Client: The target is a cupin type-1 domain-containing protein from an unclassified Peniophora, possibly just one domain of it. The site is mostly strands and loops.

Target sequence: MSFSTALNITAITSLEGTGKSIFQCWSLPGFAQSGQNGLIGANEIFLGDAANSSYTVVPGHFEGGVHNSPNKQFAVFLAGVVELVLPPETLPIDDDAPYVTTAYIEGGVYGLIIAEDTLEDSAIGHNTIYPSGIETRVMQIPFPDGILPNHTVIDPYGPCVYNELANRKRAIDELN

Starting minibinder: LSEAIREAVRAYQEEIARRFPDDPELQEAFARVVRAYLESVPDPEEEEERVLETLRRIAADFRVQGRRRARRRRRRR

In silico complex, binder last:
């Protein structure tokens, strides 16, 4: 039985007209009960086709350097913690809502993000730091033809604090 | 874990809870991220300075996130 209608996901995107990366929190609609054999009744969202996916083993204590995303894509961090950093001196600063310049991604169940700050949209890019002492395993799953999944922006100035909608639903179910 | 690391984790967790008592999701997220990080460091005592610095940066991030979440809740009300 479905308990969530949307998947909240941190996105590395760009601020239009600036060439600079920013963090946002996106909500992807489309959770529904699965009809797939072996998963009937599980809560499922279709993420679309993938193109030229990769699996990367990143050494412990690795810093990738500032770069833009090679593709508009999902990235899945399977364990550990990943720190995403924006060059803060280059972002517009709003009096009331300054852009967040660091995001921590918990690997595993919360390790799915979107990175879509490609060169065309962000010449500066972002940095990825892997503070974990062990290797971090990352899947990169490009969107076919660079077409973004359907989404709404629920925080234009910073990342999700993970799956907000899914977490609220699970907490409600535990009370019942 | 070393005494310094254990105390830092406790102090940061208590601070987050004190500053954002109405945000249990943030408090849980902080605990999970810290646990995930520490589980990813095989010998934290050999890297104590690096571990403490990383914990400080995580806590700083969660202070920012907690403030933003509290501001969003006020605007929606």
């Amino acid at each position: 039985m479905s308990f969530s209608t949307a998947l909240n996901i941190t996105a590395i995107t760009s601020l239009e007209g600036t060439g600079k990366s920013i963090f946002q929190c996106w909500s992807l609609p489309g959770f529904a009960q699965s009809g797939q054999n072996g998963l009937i009744g599980a809560n499922e969202i279709f993420l679309g086709d993938a193109a030229n996916s990769s699996y990367t083993v990143v050494p412990g204590h690795f810093e990738g350097g500032v770069h833009n995303s090679p593709n508009k894509q999902f990235a899945v961090f399977l364990a550990g913690v990943v720190e995403l950093v924006l060059p803060p001196e280059t972002l517009p600063i709003d009096d009331d809502a300054p852009y967040v310049t660091t995001a921590y991604i918990e690997g595993g169940v919360y390790g799915l993000i979107i990175a879509e700050d490609t060169l065309e949209d962000s010449a500066i890019g972002h940095n990825t730091i892997y503070p974990s002492g062990i290797e971090t395993r990352v899947m990169q799953i490009p969107f076919p033809d660079g077409i973004l999944p359907n989404h709404t922006v629920i925080d234009p100035y910073g990342p999700c604090v993970y799956n907000e909608l899914a977490n609220r639903k699970r907490a409600i179910d535990e009370l019942n | 874990l070393s005494e310094a690391i254990r105390e830092a984790v406790r102090a940061y967790q208590e601070e987050i809870a004190r500053r954002f008592p109405d945000d249990p999701e943030l408090q849980e997220a902080f605990a999970r991220v810290v646990r995930a990080y520490l589980e990813s460091v095989p010998d934290p005592e050999e890297e104590e300075e690096r571990v403490l610095e990383t914990l400080r940066r995580i806590a700083a991030d969660f202070r920012v996130q907690g403030r933003r979440r509290a501001r969003r809740r006020r605007r929606r009300r």

Consultant: All structures and outcomes here are computed, not measured, with each effect drawn from comparing predicted interfaces.

Client: Round 1 is S40N. The binder's Ser40, in helix 2, hydrogen-bonds to target Ser132 and pairs its backbone with Gly133 and Ile134.

Consultant: Predicted binding is about the same, so the starting design stays. Asparagine keeps the backbone pairing and trades Ser132 for contact with target Gly80, which may compensate.

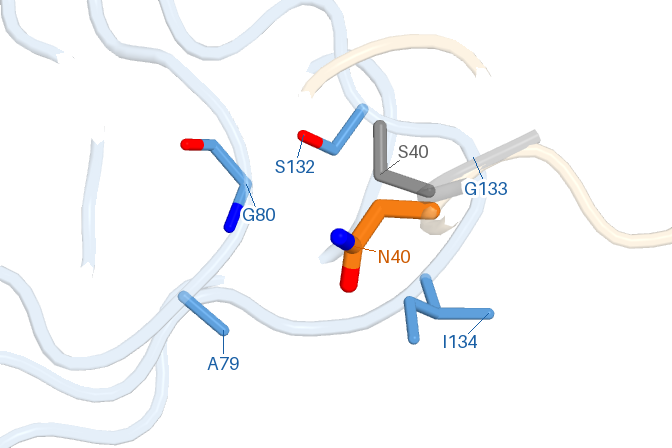
S40N beside target Ser132 and Ile134, with the old side chain gray, the new one orange and target residues blue. The close-ups each come from a single predicted structure, whose polar contacts are dashed; the description keeps to bonds found in a majority of the models.

Client: Round 2 pairs D61N and R68Q in helix 3. Asp61 rests against target Tyr104, while Arg68 touches Val100 and Gly158 and salt-bridges Asp155.

Consultant: Predicted binding is stronger, making this the current lead. The binder shifts, with Asn61 hydrogen-bonding to target Glu83 and Tyr104, and Gln68 to the backbone of Tyr99 and Thr101. Removing a negative charge near Glu83 plausibly helps, but neither mutation can be credited alone.

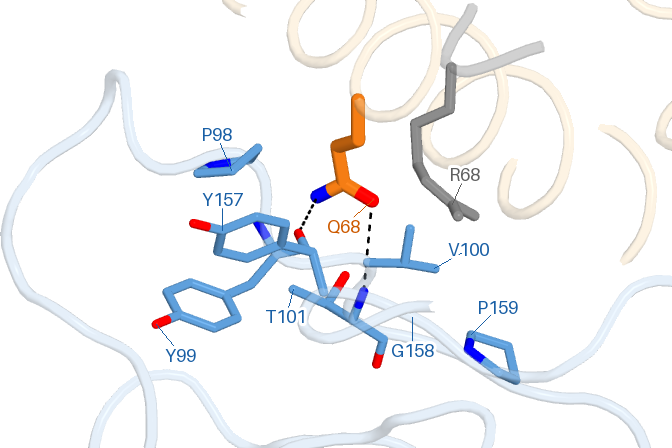
R68Q near target Tyr99, Val100 and Thr101.

Client: What about R57L in round 3? Arg57, in helix 3, forms a salt bridge with target Glu83.

Consultant: It is predicted to be very harmful. Leucine only grazes target Tyr104, and losing the charge pair is the likely cost.

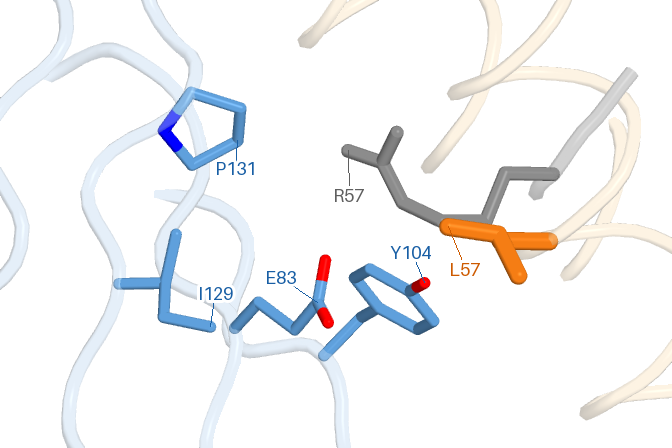
R57L near target Glu83 and Tyr104.

Client: Round 4 repeats S40N on the current lead, where serine still holds target Ser132, Gly133 and Ile134.

Consultant: This time predicted binding is weaker. Asparagine again meets target Gly80 but now loses Ile134 as well as Ser132, so the shifted binder may accommodate it less well.

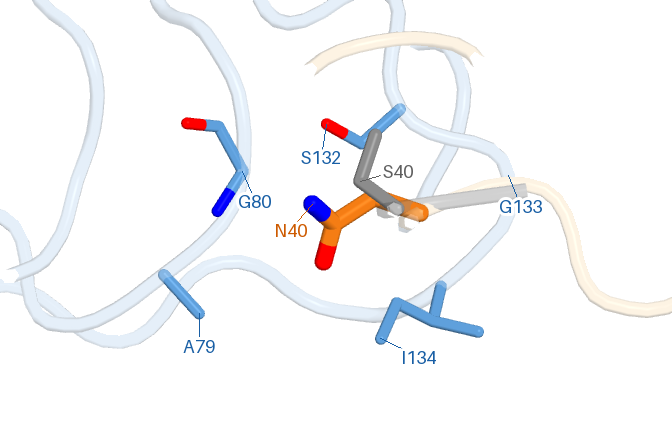
S40N with target Gly80, Ser132 and Ile134.

Client: Round 5 combines S40T at that serine with N61Q. Asn61 hydrogen-bonds to target Glu83 and Tyr104.

Consultant: Predicted binding is far weaker, and the binder cannot be placed reliably. Threonine's branch or glutamine's extra length might disturb the hydrogen bonds, but no contacts confirm this.

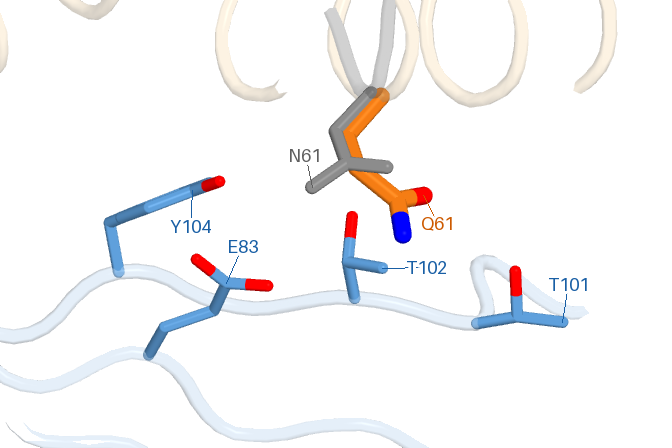
N61Q overlaid on the earlier pose, near target Glu83 and Tyr104.

Client: Round 6 is S40A alone, at the side chain that bonds to target Ser132.

Consultant: The mutation is predicted to be harmful. Alanine retains the packing and backbone pairing, which suggests that the serine hydroxyl itself matters.

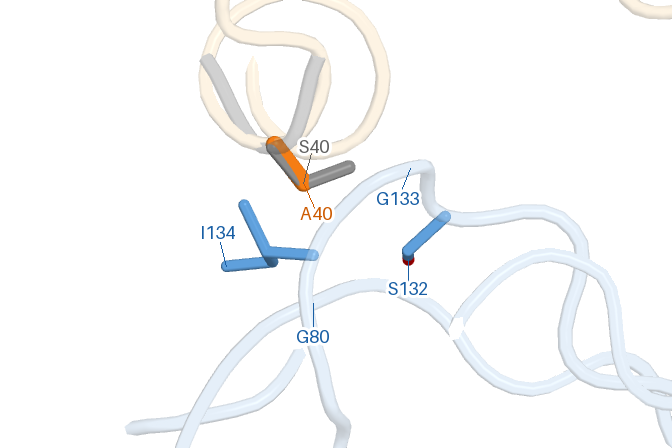
S40A beside target Ser132, Gly133 and Ile134.

Client: Round 7 brings E47Q and N61R. Glu47, in a binder loop, hydrogen-bonds to target His61, and the binder's Asn61 to Glu83 and Tyr104.

Consultant: Together they make predicted binding much weaker. No dependable arrangement emerges, so it is only a guess that arginine is too long here.

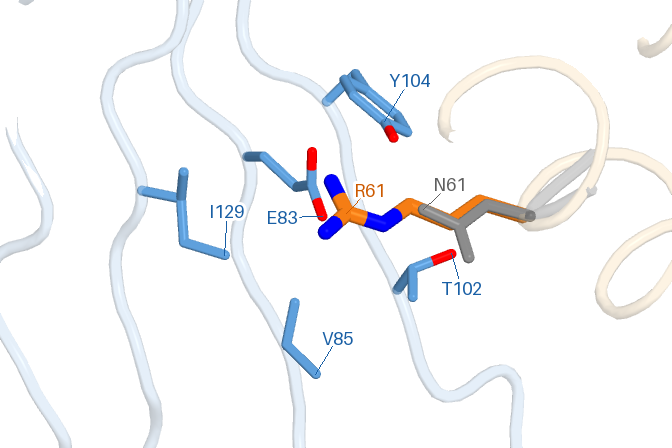
N61R overlaid on the earlier pose, near target Glu83, Thr102 and Tyr104.

Client: Round 8 changes the same asparagine with N61F, alongside R50N. Arg50, in helix 3, leans on target His61.

Consultant: Again, predicted binding is far weaker. Asn50 makes no lasting contact, while Phe61 touches target Glu83, Thr102 and Tyr104 without hydrogen bonds. Packing probably cannot replace those bonds, though losing Arg50 may also count.

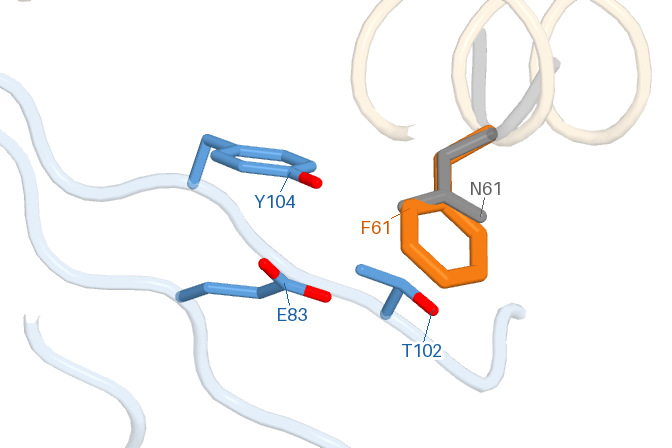
N61F among target Glu83, Thr102 and Tyr104.

Client: Round 9 has R32I and E47Q. Arg32, in helix 2, salt-bridges target Glu106, touches Tyr110 and bonds to the backbone of Tyr162. Glu47 bonds to target His61.

Consultant: The pair is predicted to be harmless, but is not kept. Gln47 preserves its bond, and Ile32 lies against target Tyr162, perhaps offsetting the lost bridge. This points toward N61R as the trouble in round 7.

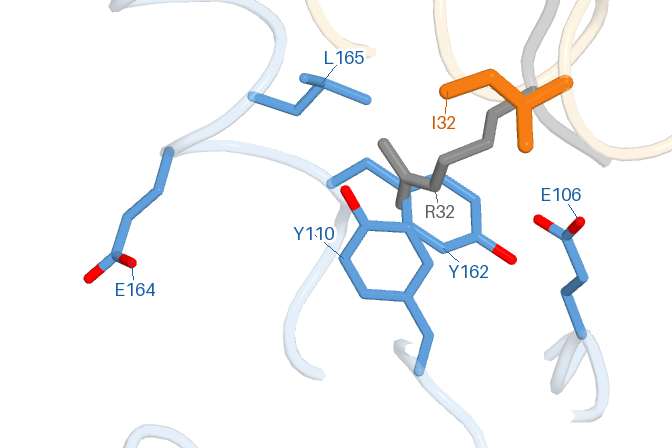
R32I near target Glu106, Tyr110 and Tyr162.

Client: How does S40E fare in round 10, at the serine holding the target's Ser132 loop?

Consultant: It is predicted to be very harmful. Glutamate touches target Gly80 but loses the hydrogen bonds to Ser132 and Ile134. A long, charged side chain seems ill suited to such a close approach.

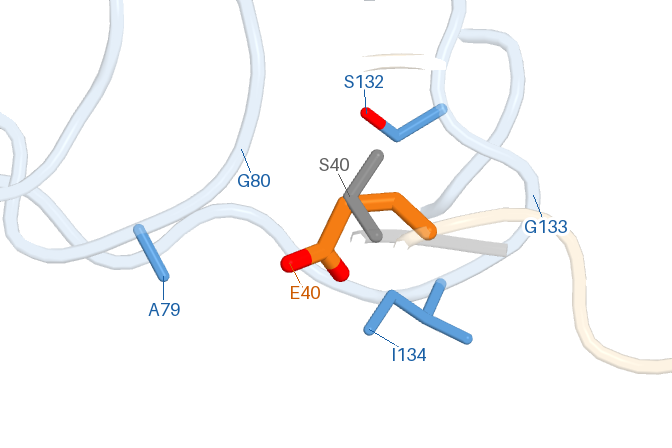
S40E with target Gly80, Ser132 and Ile134.

Client: Round 11 puts L26M and Y37K into helix 2. Leu26 has no stable target contact, and Tyr37 sits against target Pro131.

Consultant: Predicted binding is much weaker, with no trustworthy placement to explain it. Lysine may be a poor substitute for a ring against proline, but methionine could contribute too.

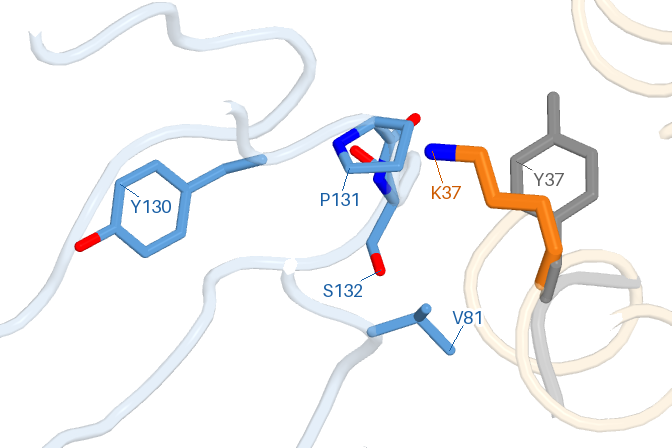
Y37K overlaid on the earlier pose, near target Val81 and Pro131.

Client: Round 12 is P42R with R69D. The binder's loop residue Pro42 contacts target Gly133 and Ile134, while Arg69, in helix 3, brushes Val100 and Val161.

Consultant: Predicted binding is weaker. Arg42 keeps both contacts and adds a bond to the Gly133 backbone, while Asp69 has no steady partner. Lost proline rigidity or the charge reversal could be responsible; the contacts don't settle it.

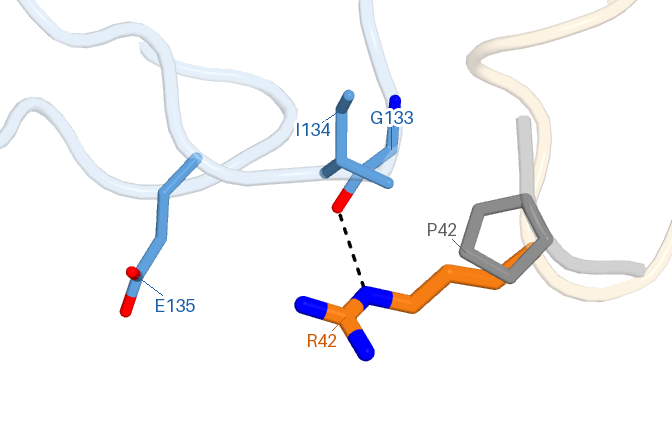
P42R near target Gly133 and Ile134, with the old binder overlaid on the new pose.

Client: Round 13 makes V64Q and R72F in helix 3. Val64 just reaches target Thr101, and Arg72 salt-bridges Asp155 while touching Pro98 and Tyr157.

Consultant: Predicted binding is essentially unchanged, so the current lead stands. Gln64 hydrogen-bonds to Thr101, and Phe72 lies against target Pro98, Pro156 and Tyr157. These contacts may balance the lost salt bridge.

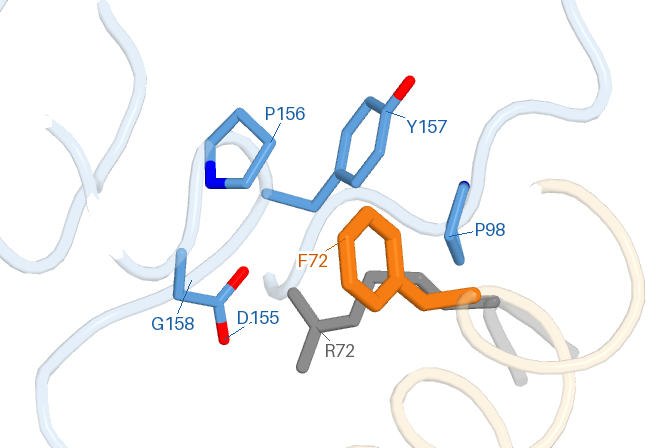
R72F near target Pro98, Asp155 and Tyr157.

Client: And A36S in round 14? Ala36, in helix 2, touches target Glu106.

Consultant: It is predicted to be helpful and joins the current lead. Serine keeps the contact and adds a hydrogen bond to Glu106, probably helping by giving the carboxylate a donor with little added bulk.

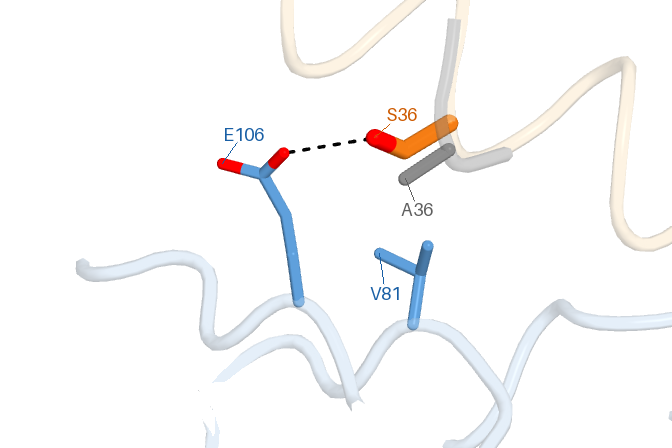
A36S beside target Val81 and Glu106.

Client: Round 15 pairs Y37F with V64A. Tyr37 now contacts target Pro131 and Ser132, and Val64 skims Thr101.

Consultant: Predicted binding is stronger, and both are carried forward. Phe37 stays on Pro131, Ala64 has no regular contact, and the binder's Gln68 now packs against target Tyr99 instead of bonding to its backbone. The ring seems sufficient at position 37, but the contacts don't explain the gain.

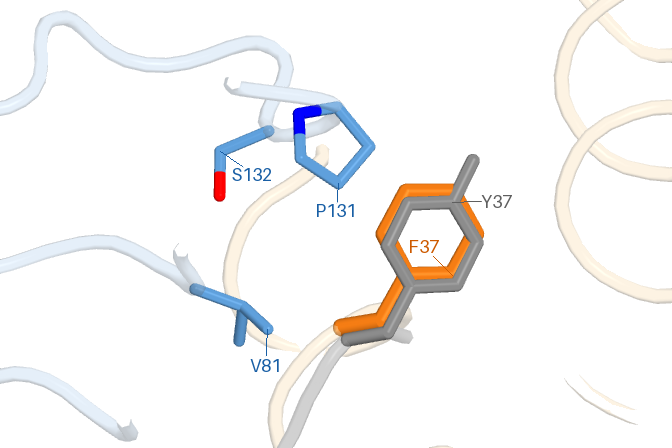
Y37F near target Pro131 and Ser132.

Client: Round 16 is E25F with R75K. Glu25, in helix 2, hydrogen-bonds to target Asn163, and Arg75, in the binder's tail, to the backbone of target Asp96.

Consultant: This combination is predicted to be harmful. Lys75 preserves its contacts, whereas Phe25 loses the bond and hardly reaches target Val161, making E25F the likelier cause.

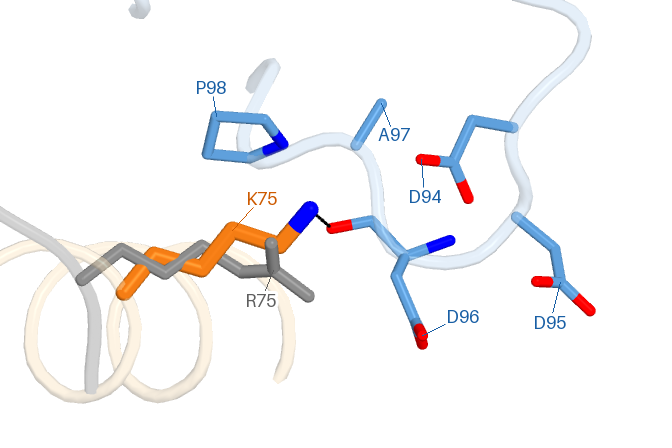
R75K beside target Asp95, Asp96 and Ala97.

Client: Round 17 combines E47R and I58V. Glu47 bonds to target His61, and Ile58, in helix 3, rests on Tyr104.

Consultant: Predicted binding is far weaker. Arg47 scarcely meets His61, and although Val58 still touches Tyr104, the binder's Gln65 and Gln68 lose hydrogen bonds to target Thr102 and Thr101. The reversed charge or the smaller side chain may unsettle helix 3.

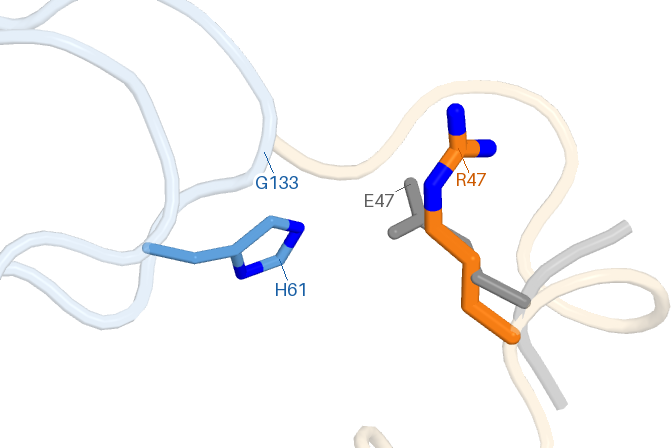
E47R near target His61 and Gly133.

Client: Which design is best overall?

Consultant: The one from round 15, carrying A36S, Y37F, D61N, V64A and R68Q. Its predicted binding is far stronger than the starting design's, and its interface is modelled with confidence.

Final sequence: LSEAIREAVRAYQEEIARRFPDDPELQEAFARVVRSFLESVPDPEEEEERVLETLRRIAANFRAQGRQRARRRRRRR

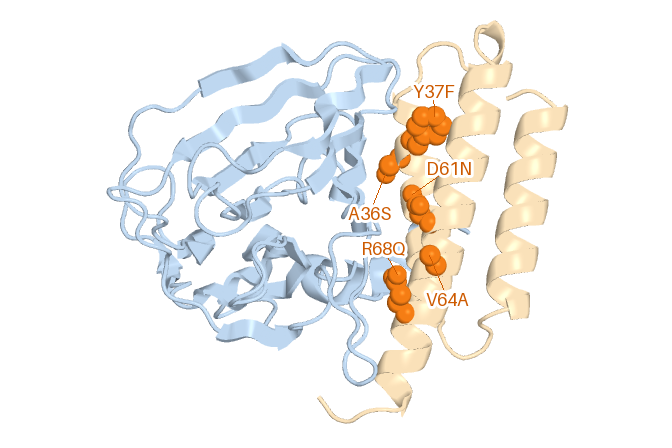
The final complex, with the target pale blue, the binder pale orange and side chains that differ from the start as orange spheres.

Client: So what does this target want from a binder?

Consultant: On helix 2, the predictions favor small hydroxyl side chains: Ser36 for target Glu106, and Ser40 for the Ser132 loop. Between them, they favor an aromatic ring at position 37 against target Pro131.

On helix 3, they favor positively charged Arg57 against target Glu83, along with two neutral amides introduced together: Asn61 for target Glu83 and Tyr104, and Gln68 for Thr101. Binder positions 32, 64 and 72 appear more tolerant.

They argue against replacing Ser40 or giving up the Arg57 salt bridge. Less certainly, because the mutations come in pairs, they disfavor larger residues at binder position 61, lysine at 37, arginine at 42 or 47, and phenylalanine at 25.